# Mutating a minibinder against Clostridioides difficile FtsQ/DivIB

The starting design is a 74-residue minibinder that lays its second strand alongside a strand of its target, the cell division protein FtsQ/DivIB from Clostridioides difficile. Its helix rests on a neighboring, largely hydrophobic surface. All structures and binding effects here are predicted by computer, not measured in a lab.

Target sequence: INLNENIFAYNFKDMKNKLIKNPYIENVEIKRKLPNKIIISLKEKEIFAVLKDEDNYCYINKKGNLLEELRGYNESKKELIVDVDYSVDDNKSIKFKNYKTKENVFKTLTYLKEEGIYRKINYVNLK

Starting design: NEEERKKKIYELIFIGPDGKPLAVEVKASKRTFEKLKNLLAFLFIENPDNDFTVHVWYNPETGRFTIIFEKKEE

A model of the two together, with the target as the first chain:
């Protein structure tokens, strides 16, 4: 075990870089509190919608970026579902069937970012 | 889902063979902490395959969770 009681021996930049790789994390702040405490504050991305293609589900943020691939999903949760042809590549990037489909998804998500009259929408079919 | 997104304070305490603690306070939602707890622990422990005794302490007066990682033996 390599516990370092000297809180100045830890590399905060390296720790932040490891934490920010998590798709749910938007920003990381790390502070020391003498003599032996480290404080980590996480600013988190919000889940915006669920992409669905048959039995495949994933969470995406407001920009349409992948947050998490889901092993299963309970549609009774009433989160916004976008039914669309997509896949996830080896780099954890979302790929759509074609450019037109991608454009439709982003246009729909942009429209829904305008809060208000569409908050009651729980399902959108873009197939 | 508001409850899962509400920011909480988690205290991680790491105790090595000399018994001296390192305290790490994490301000995050429950959802995010649960997804990151292993990574958070491994930032301070280089050998992730070591056996650790994990103690979980809940203080009902403050609502604070404390998670203690103690190495079982040298």
């Amino acid at each position: 075990i390599n516990l370092n009681e000297n809180i100045f021996a830890y590399n905060f930049k390296d720790m932040k870089n490891k934490l920010i790789k998590n798709p749910y994390i938007e920003n990381v702040e790390i502070k020391r509190k003498l003599p032996n405490k480290i404080i980590i504050s996480l600013k988190e991305k919000e889940i915006f919608a669920v992409l669905k293609d048959e039995d495949n589900y994933c969470y995406i943020n407001k920009k349409g970026n992948l947050l998490e691939e889901l092993r299963g999903y309970n549609e009774s949760k009433k989160e916004l579902i976008v039914d669309v042809d997509y896949s996830v590549d080896d780099n954890k990037s979302i790929k759509f069937k074609n450019y037109k489909t991608k454009e439709n998804v982003f246009k729909t998500l942009t429209y829904l970012k305008e809060e208000g009259i569409y908050r009651k929408i729980n399902y959108v079919n873009l197939k | 889902n508001e409850e899962e997104r509400k920011k909480k304070i988690y205290e991680l305490i790491f105790i090595g063979p000399d018994g001296k603690p390192l305290a790490v306070e994490v301000k995050a939602s429950k959802r995010t902490f649960e997804k990151l707890k292993n990574l958070l622990a491994f930032l301070f422990i280089e050998n992730p395959d070591n056996d650790f005794t994990v103690h979980v302490w809940y203080n009902p007066e403050t609502g604070r969770f404390t998670i203690i990682f103690e190495k079982k033996e040298e």

Binder residues 23, 25 and 27 form backbone hydrogen bonds along target Asn36 to Leu42, while the helix runs from target Glu44 past Tyr24 and Leu19 to Tyr10. Each mutant is built from and compared with the working design, the best so far. Residues belong to the binder unless labeled as the target's.

## Asn1 to Asp, Phe14 to Gln, Lys35 to Glu

Following these mutations, the complex shows severely impaired predicted binding. The mutant has no reliable pose. Phe14 previously rested on target Leu3, and Lys35 lay against target Tyr24 while pairing with target Glu68. Turning that salt bridge into a repulsion is one plausible cause.

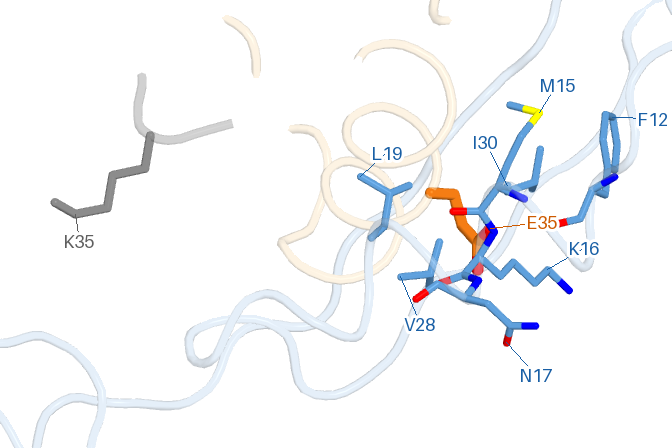
Lys35 to Glu, overlaid on the earlier pose with target Met15, Lys16 and Leu19; close-ups show old side chains in gray, new ones in orange and target residues in blue. These views use one predicted model apiece and draw its polar contacts as dashes; the text goes by what most predictions agree on, which may be fewer bonds.

## Lys7 to Pro, Phe44 to Ile, Pro48 to Leu

If I had to sum up this prediction in a word, it'd be neutral. Pro7 loses lysine's hydrogen bond to the target Leu42 backbone, and Ile44 only grazes target Tyr10, Met15 and Ile38, where phenylalanine packed. Leu48 gains contact with target Leu3, which may compensate.

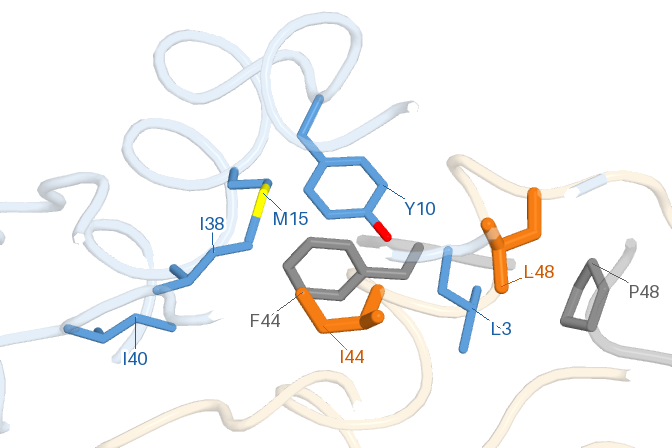
Phe44 to Ile and Pro48 to Leu, with target Leu3, Tyr10, Met15 and Ile38.

## Lys20 to Ser, Ala23 to Pro

Under these mutations, predicted binding is essentially unaffected. Ser20 adds a hydrogen bond to target Glu5. Proline has no backbone NH, and position 23 loses its bond to target Asn36, but it packs there instead and stays bonded to target Ile38.

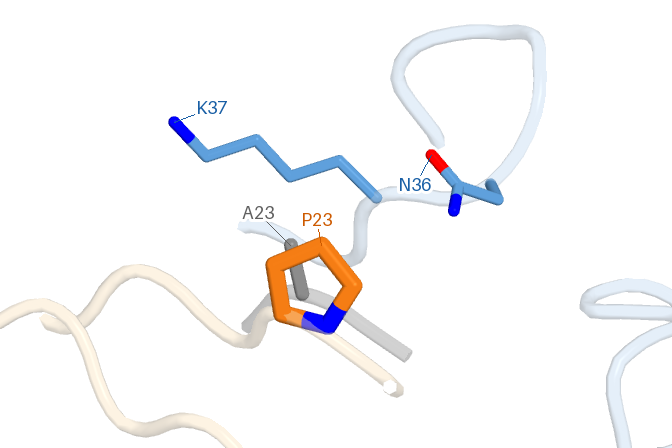
Ala23 to Pro, with target Asn36 and Lys37.

## Phe14 to Trp, Leu36 to Phe, Leu43 to Phe

For predicted binding, this trio is harmful, and no dependable pose emerges. Leu36 had fitted against target Asn22 and Ile25, and Leu43 against target Met15, Lys18 and Leu19. All three replacements are bulkier, so crowding is a reasonable guess.

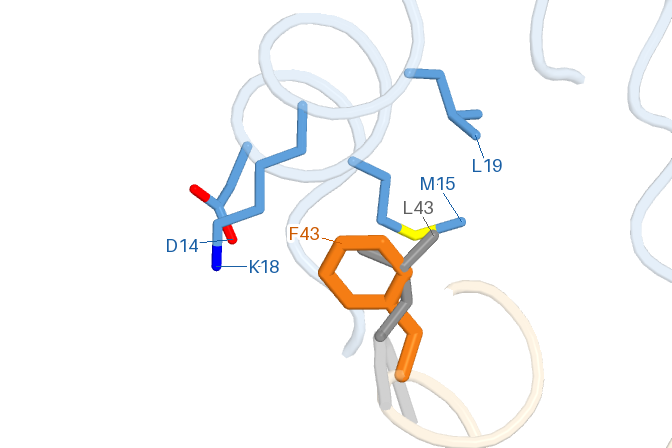
Leu43 to Phe, with target Met15, Lys18 and Leu19.

## Asn1 to His, Ala28 to Pro, Ser29 to Asn

This mutant versus the working design: much weaker in prediction, with its placement uncertain. Ala28 had packed on target Leu42, and Ser29 hydrogen-bonded to target Glu44. Proline may distort the end of the paired strand, and asparagine may not reproduce serine's geometry.

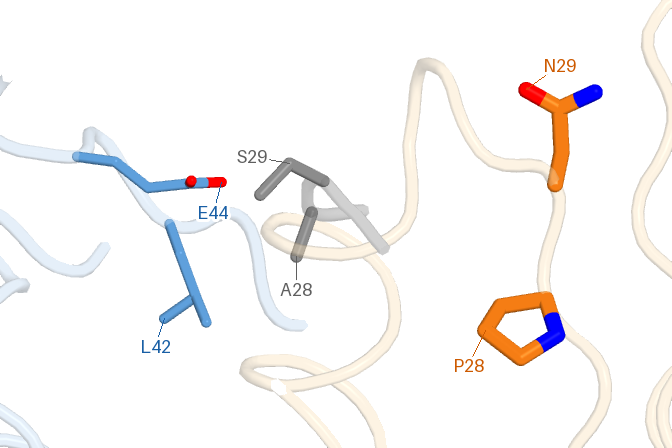
Ala28 to Pro and Ser29 to Asn, overlaid on the earlier pose with target Leu42 and Glu44.

## Lys20 to Ser, Pro21 to Glu, Lys71 to Glu

Following these mutations, the complex shows improved predicted binding, and this becomes the working design. Ser20 trades lysine's packing on target Glu5 for a hydrogen bond to the target Leu3 backbone. Glu21 keeps the backbone bond to target Asn36, while Glu71 lets go of target Ile1.

Nearby, Pro17 picks up target Ile1 and Leu22 reaches target Ile7, while Asp18 no longer sits close to the like-charged target Glu5. Ser20 brought no net gain alongside Pro23, so the credit belongs to the combination.

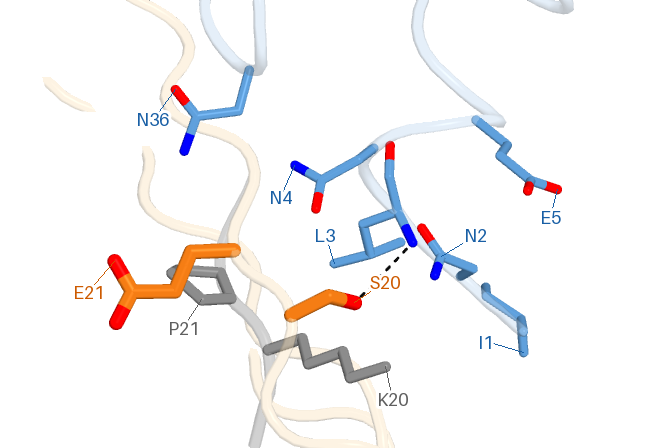
Lys20 to Ser and Pro21 to Glu, with target Leu3, Glu5 and Asn36.

## Phe14 to Ile, Ile15 to Trp, Phe52 to Asp

In a word, the prediction is worse. Ile14 gains packing on target Leu3, but Trp15 only brushes it, as isoleucine did. Asp52 gives up most of phenylalanine's contact with target Ile1, and Leu22 loses target Ile7. A charge probably suits this greasy spot poorly.

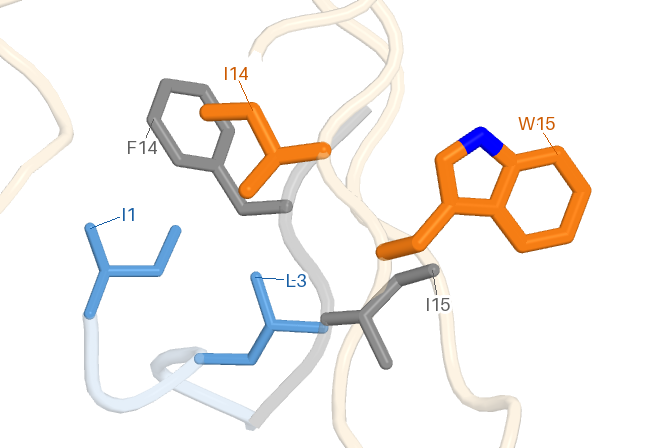
Phe14 to Ile and Ile15 to Trp, with target Ile1 and Leu3.

## Glu21 to Ser, Glu25 to Gly, Arg31 to Ala

With these mutations, computed binding stays about level. Ser21 adds a hydrogen bond to target Asn36, and Ala31 drops arginine's faint contacts. Gly25 loses the salt bridge to target Lys37 and packing on target Ile39, yet keeps its backbone bonds to target Ile38 and Ile40. The backbone seems to matter most here.

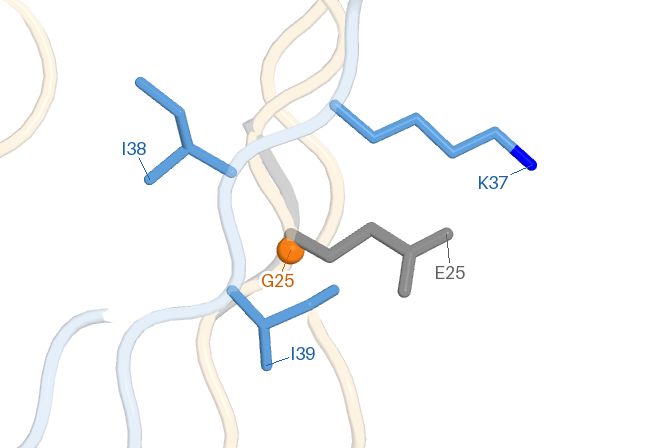
Glu25 to Gly, with target Lys37, Ile38 and Ile39.

## Ile15 to Tyr, Glu21 to His, Arg31 to Tyr

For modeled binding, these mutations are detrimental. His21 adds a hydrogen bond to target Asn36 and Tyr31 packs on target Tyr24, while Tyr15 stays marginal. However, Leu22 loses target Ile7 and Val26 loses target Ile40. Those indirect losses may outweigh the gains.

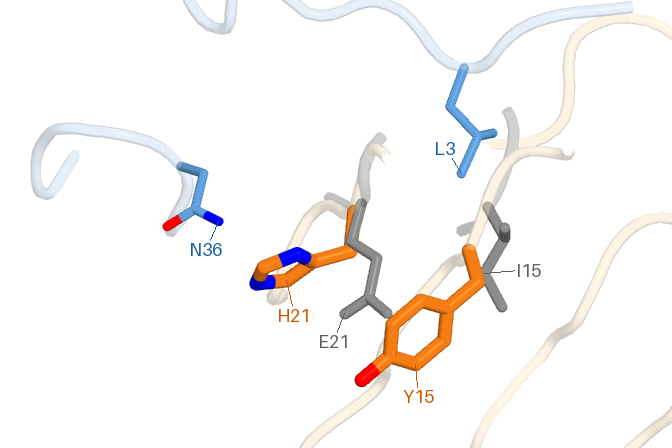
Glu21 to His and Ile15 to Tyr, with target Leu3 and Asn36.

## Leu22 to Glu, Lys35 to Tyr

Against the working design, this pair is predicted to be far weaker, with no trustworthy pose. Leu22 had nestled among target Leu3, Ile7, Tyr10 and Ile38, an unwelcoming place for a carboxylate. Tyr35 also cannot form lysine's salt bridge to target Glu68. Either could be responsible.

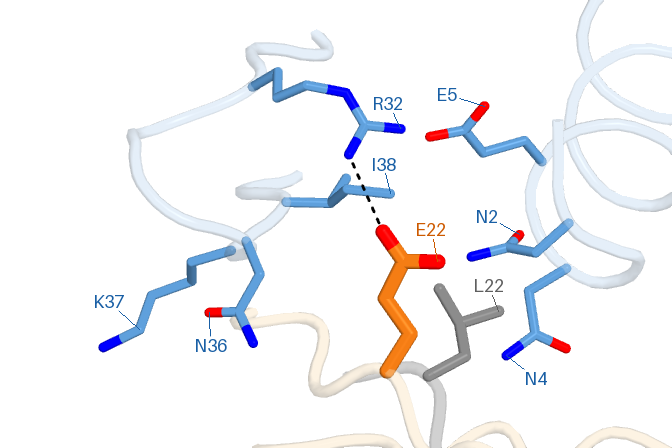
Leu22 to Glu, with target Asn36, Lys37 and Ile38.

## Glu21 to Pro, Phe44 to Ile

Following this pair, the complex shows greatly impaired predicted binding. Pro21 still bonds to target Asn36, but Ser20 and Leu22 lose target Leu3, and Leu22 also loses target Ile7. Ile44 keeps target Tyr10 while giving up target Met15, Ile38 and Ile40. Isoleucine was tolerated here earlier, alongside Leu48, so its cost appears to depend on context.

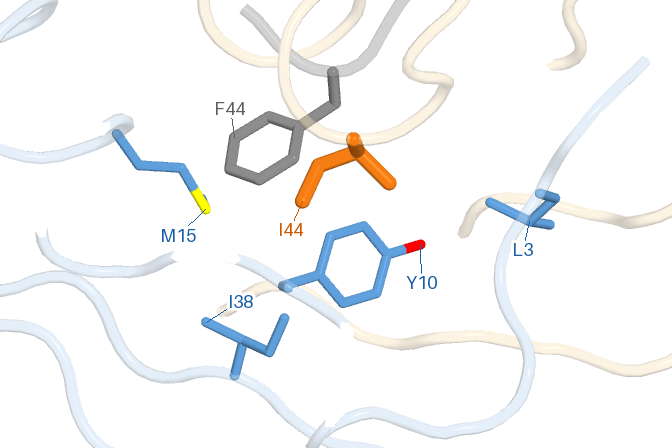
Phe44 to Ile, with the old binder overlaid on the new pose beside target Tyr10, Met15 and Ile38.

## Arg31 to Phe, Thr32 to Ile

My one-word summary of this prediction is better, and both mutations join the working design. Phe31 packs on target Tyr24, which arginine hardly reached. Ile32 gives up threonine's hydrogen bond to target Glu44 but still packs there and also meets Tyr24. Covering that aromatic ring with nonpolar side chains probably explains the pair's gain.

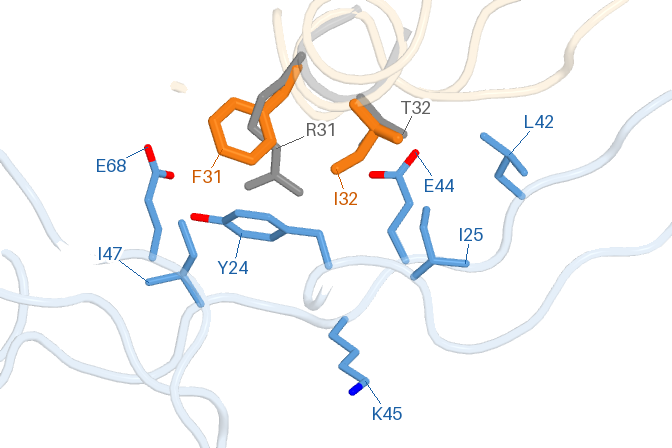
Arg31 to Phe and Thr32 to Ile, with target Tyr24 and Glu44.

## Ile32 to Gln, Leu43 to Phe

Under these mutations, predicted binding is much worse, and the pose is unresolved. Glutamine puts a longer, polar group where Ile32 met target Tyr24 and Glu44. Phe43 may be too large for leucine's place on target Met15 and Leu19. Both mutants carrying it fare poorly, though neither isolates it.

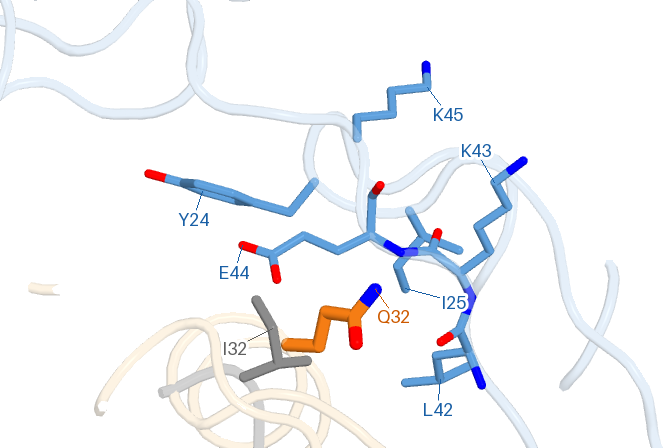
Ile32 to Gln, with target Tyr24 and Glu44.

## Arg5 to Met, Phe44 to Leu

For predicted binding, this pair is harmful. Arg5 had little contact to lose. Leu44 holds target Tyr10 and Met15 but misses target Ile38 and Ile40, suggesting that it underfills the ring's space. Ser20 and Leu22 also lose target Leu3.

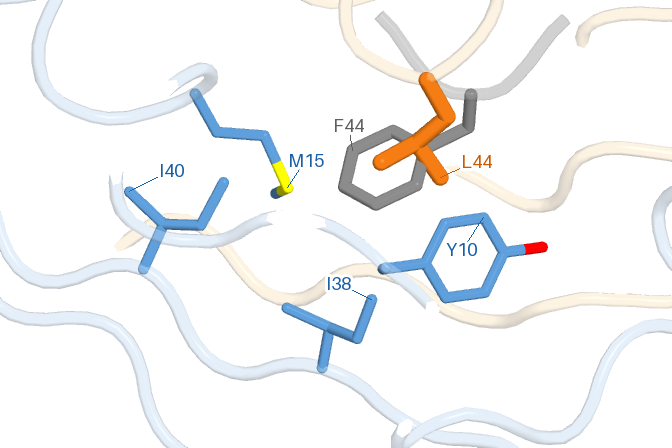
Phe44 to Leu, with target Tyr10, Met15, Ile38 and Ile40.

## Ser20 to Asp, Ala23 to Val

This mutant versus the working design: roughly equivalent in prediction. Asp20 preserves the hydrogen bond to the target Leu3 backbone and adds some packing. Val23 matches alanine's backbone bonds and its contact with target Lys37, so little changes.

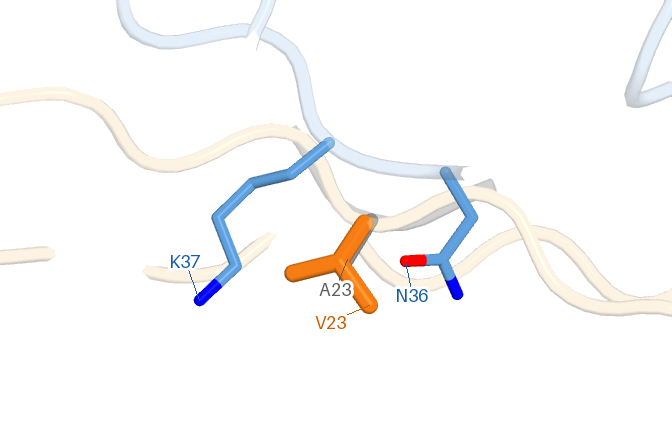
Ala23 to Val, with target Asn36 and Lys37.

## Ile15 to Phe, Leu40 to Gln, Phe44 to Glu

Following these mutations, computed binding is sharply impaired. Phe15 remains peripheral, while Gln40 loses target Leu19, as does neighboring Leu39. Glu44 abandons the hydrophobic pocket and forms a salt bridge with target Lys18, close to the like-charged target Asp14. That pairing seems a poor exchange for the lost packing.

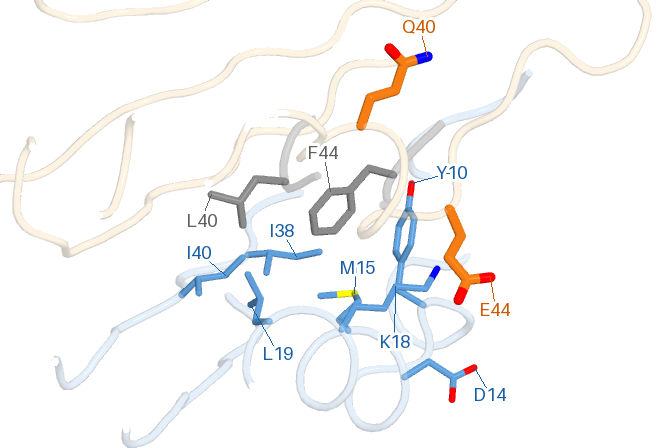
Phe44 to Glu and Leu40 to Gln, with target Asp14, Met15, Lys18 and Leu19.

## Lys7 to Arg, Pro17 to His, Phe31 to Tyr

In a word, the predicted effect is neutral. Tyr31 stays on target Tyr24 and adds a hydrogen bond to target Glu68. Meanwhile, Arg7 loses the bond to target Leu42, and His17 leaves target Ile1. The gains and losses may cancel.

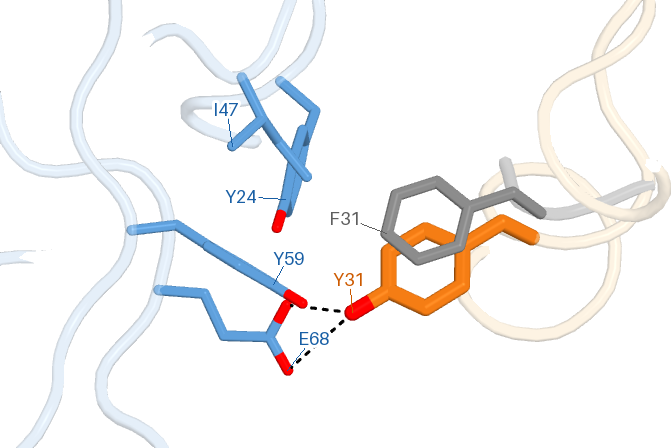
Phe31 to Tyr, with target Tyr24 and Glu68.

## The final design and what the target wants

The best design carries Lys20 to Ser, Pro21 to Glu, Lys71 to Glu, Arg31 to Phe and Thr32 to Ile. It is predicted to bind far better than the start, with a confidently modeled interface.

Final sequence: NEEERKKKIYELIFIGPDGSELAVEVKASKFIFEKLKNLLAFLFIENPDNDFTVHVWYNPETGRFTIIFEEKEE

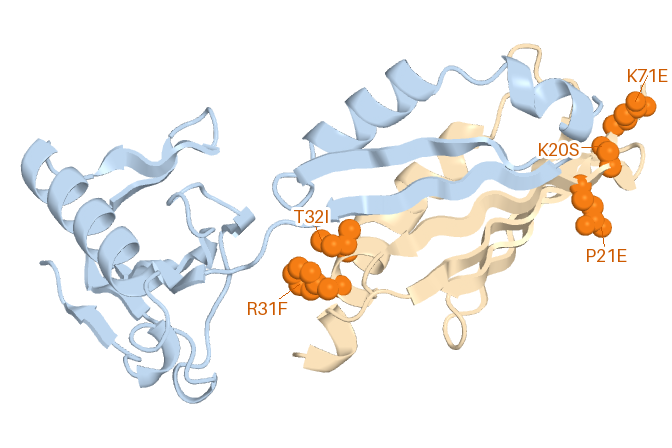
The final complex, with the target in pale blue, the binder in pale orange and side chains that differ from the start as orange spheres.

The predictions favor a binder strand paired along target Asn36 to Leu42, with some freedom in the side chains at 23 and 25. At one end, they favor a small hydrogen-bonding residue at 20 and hydrophobic Leu22 and Phe52 against the target's N-terminal region. At the other, they favor keeping Ala28 and Ser29.

On the helix, they favor an aromatic at 31 with Ile32 over target Tyr24, Lys35 opposite target Glu68, and leucines at 36, 39, 40 and 43. Phe44 best fills the pocket formed by target Tyr10, Met15, Ile38 and Ile40.

The mutations were made in groups, so blame on any one position is tentative. Still, the predictions argue against charged or polar replacements at 22, 40, 44 and 52, aromatics at 15, 36 and 43, and proline at 28. An extra hydrogen bond or salt bridge is not expected to make up for losing the main hydrophobic contacts.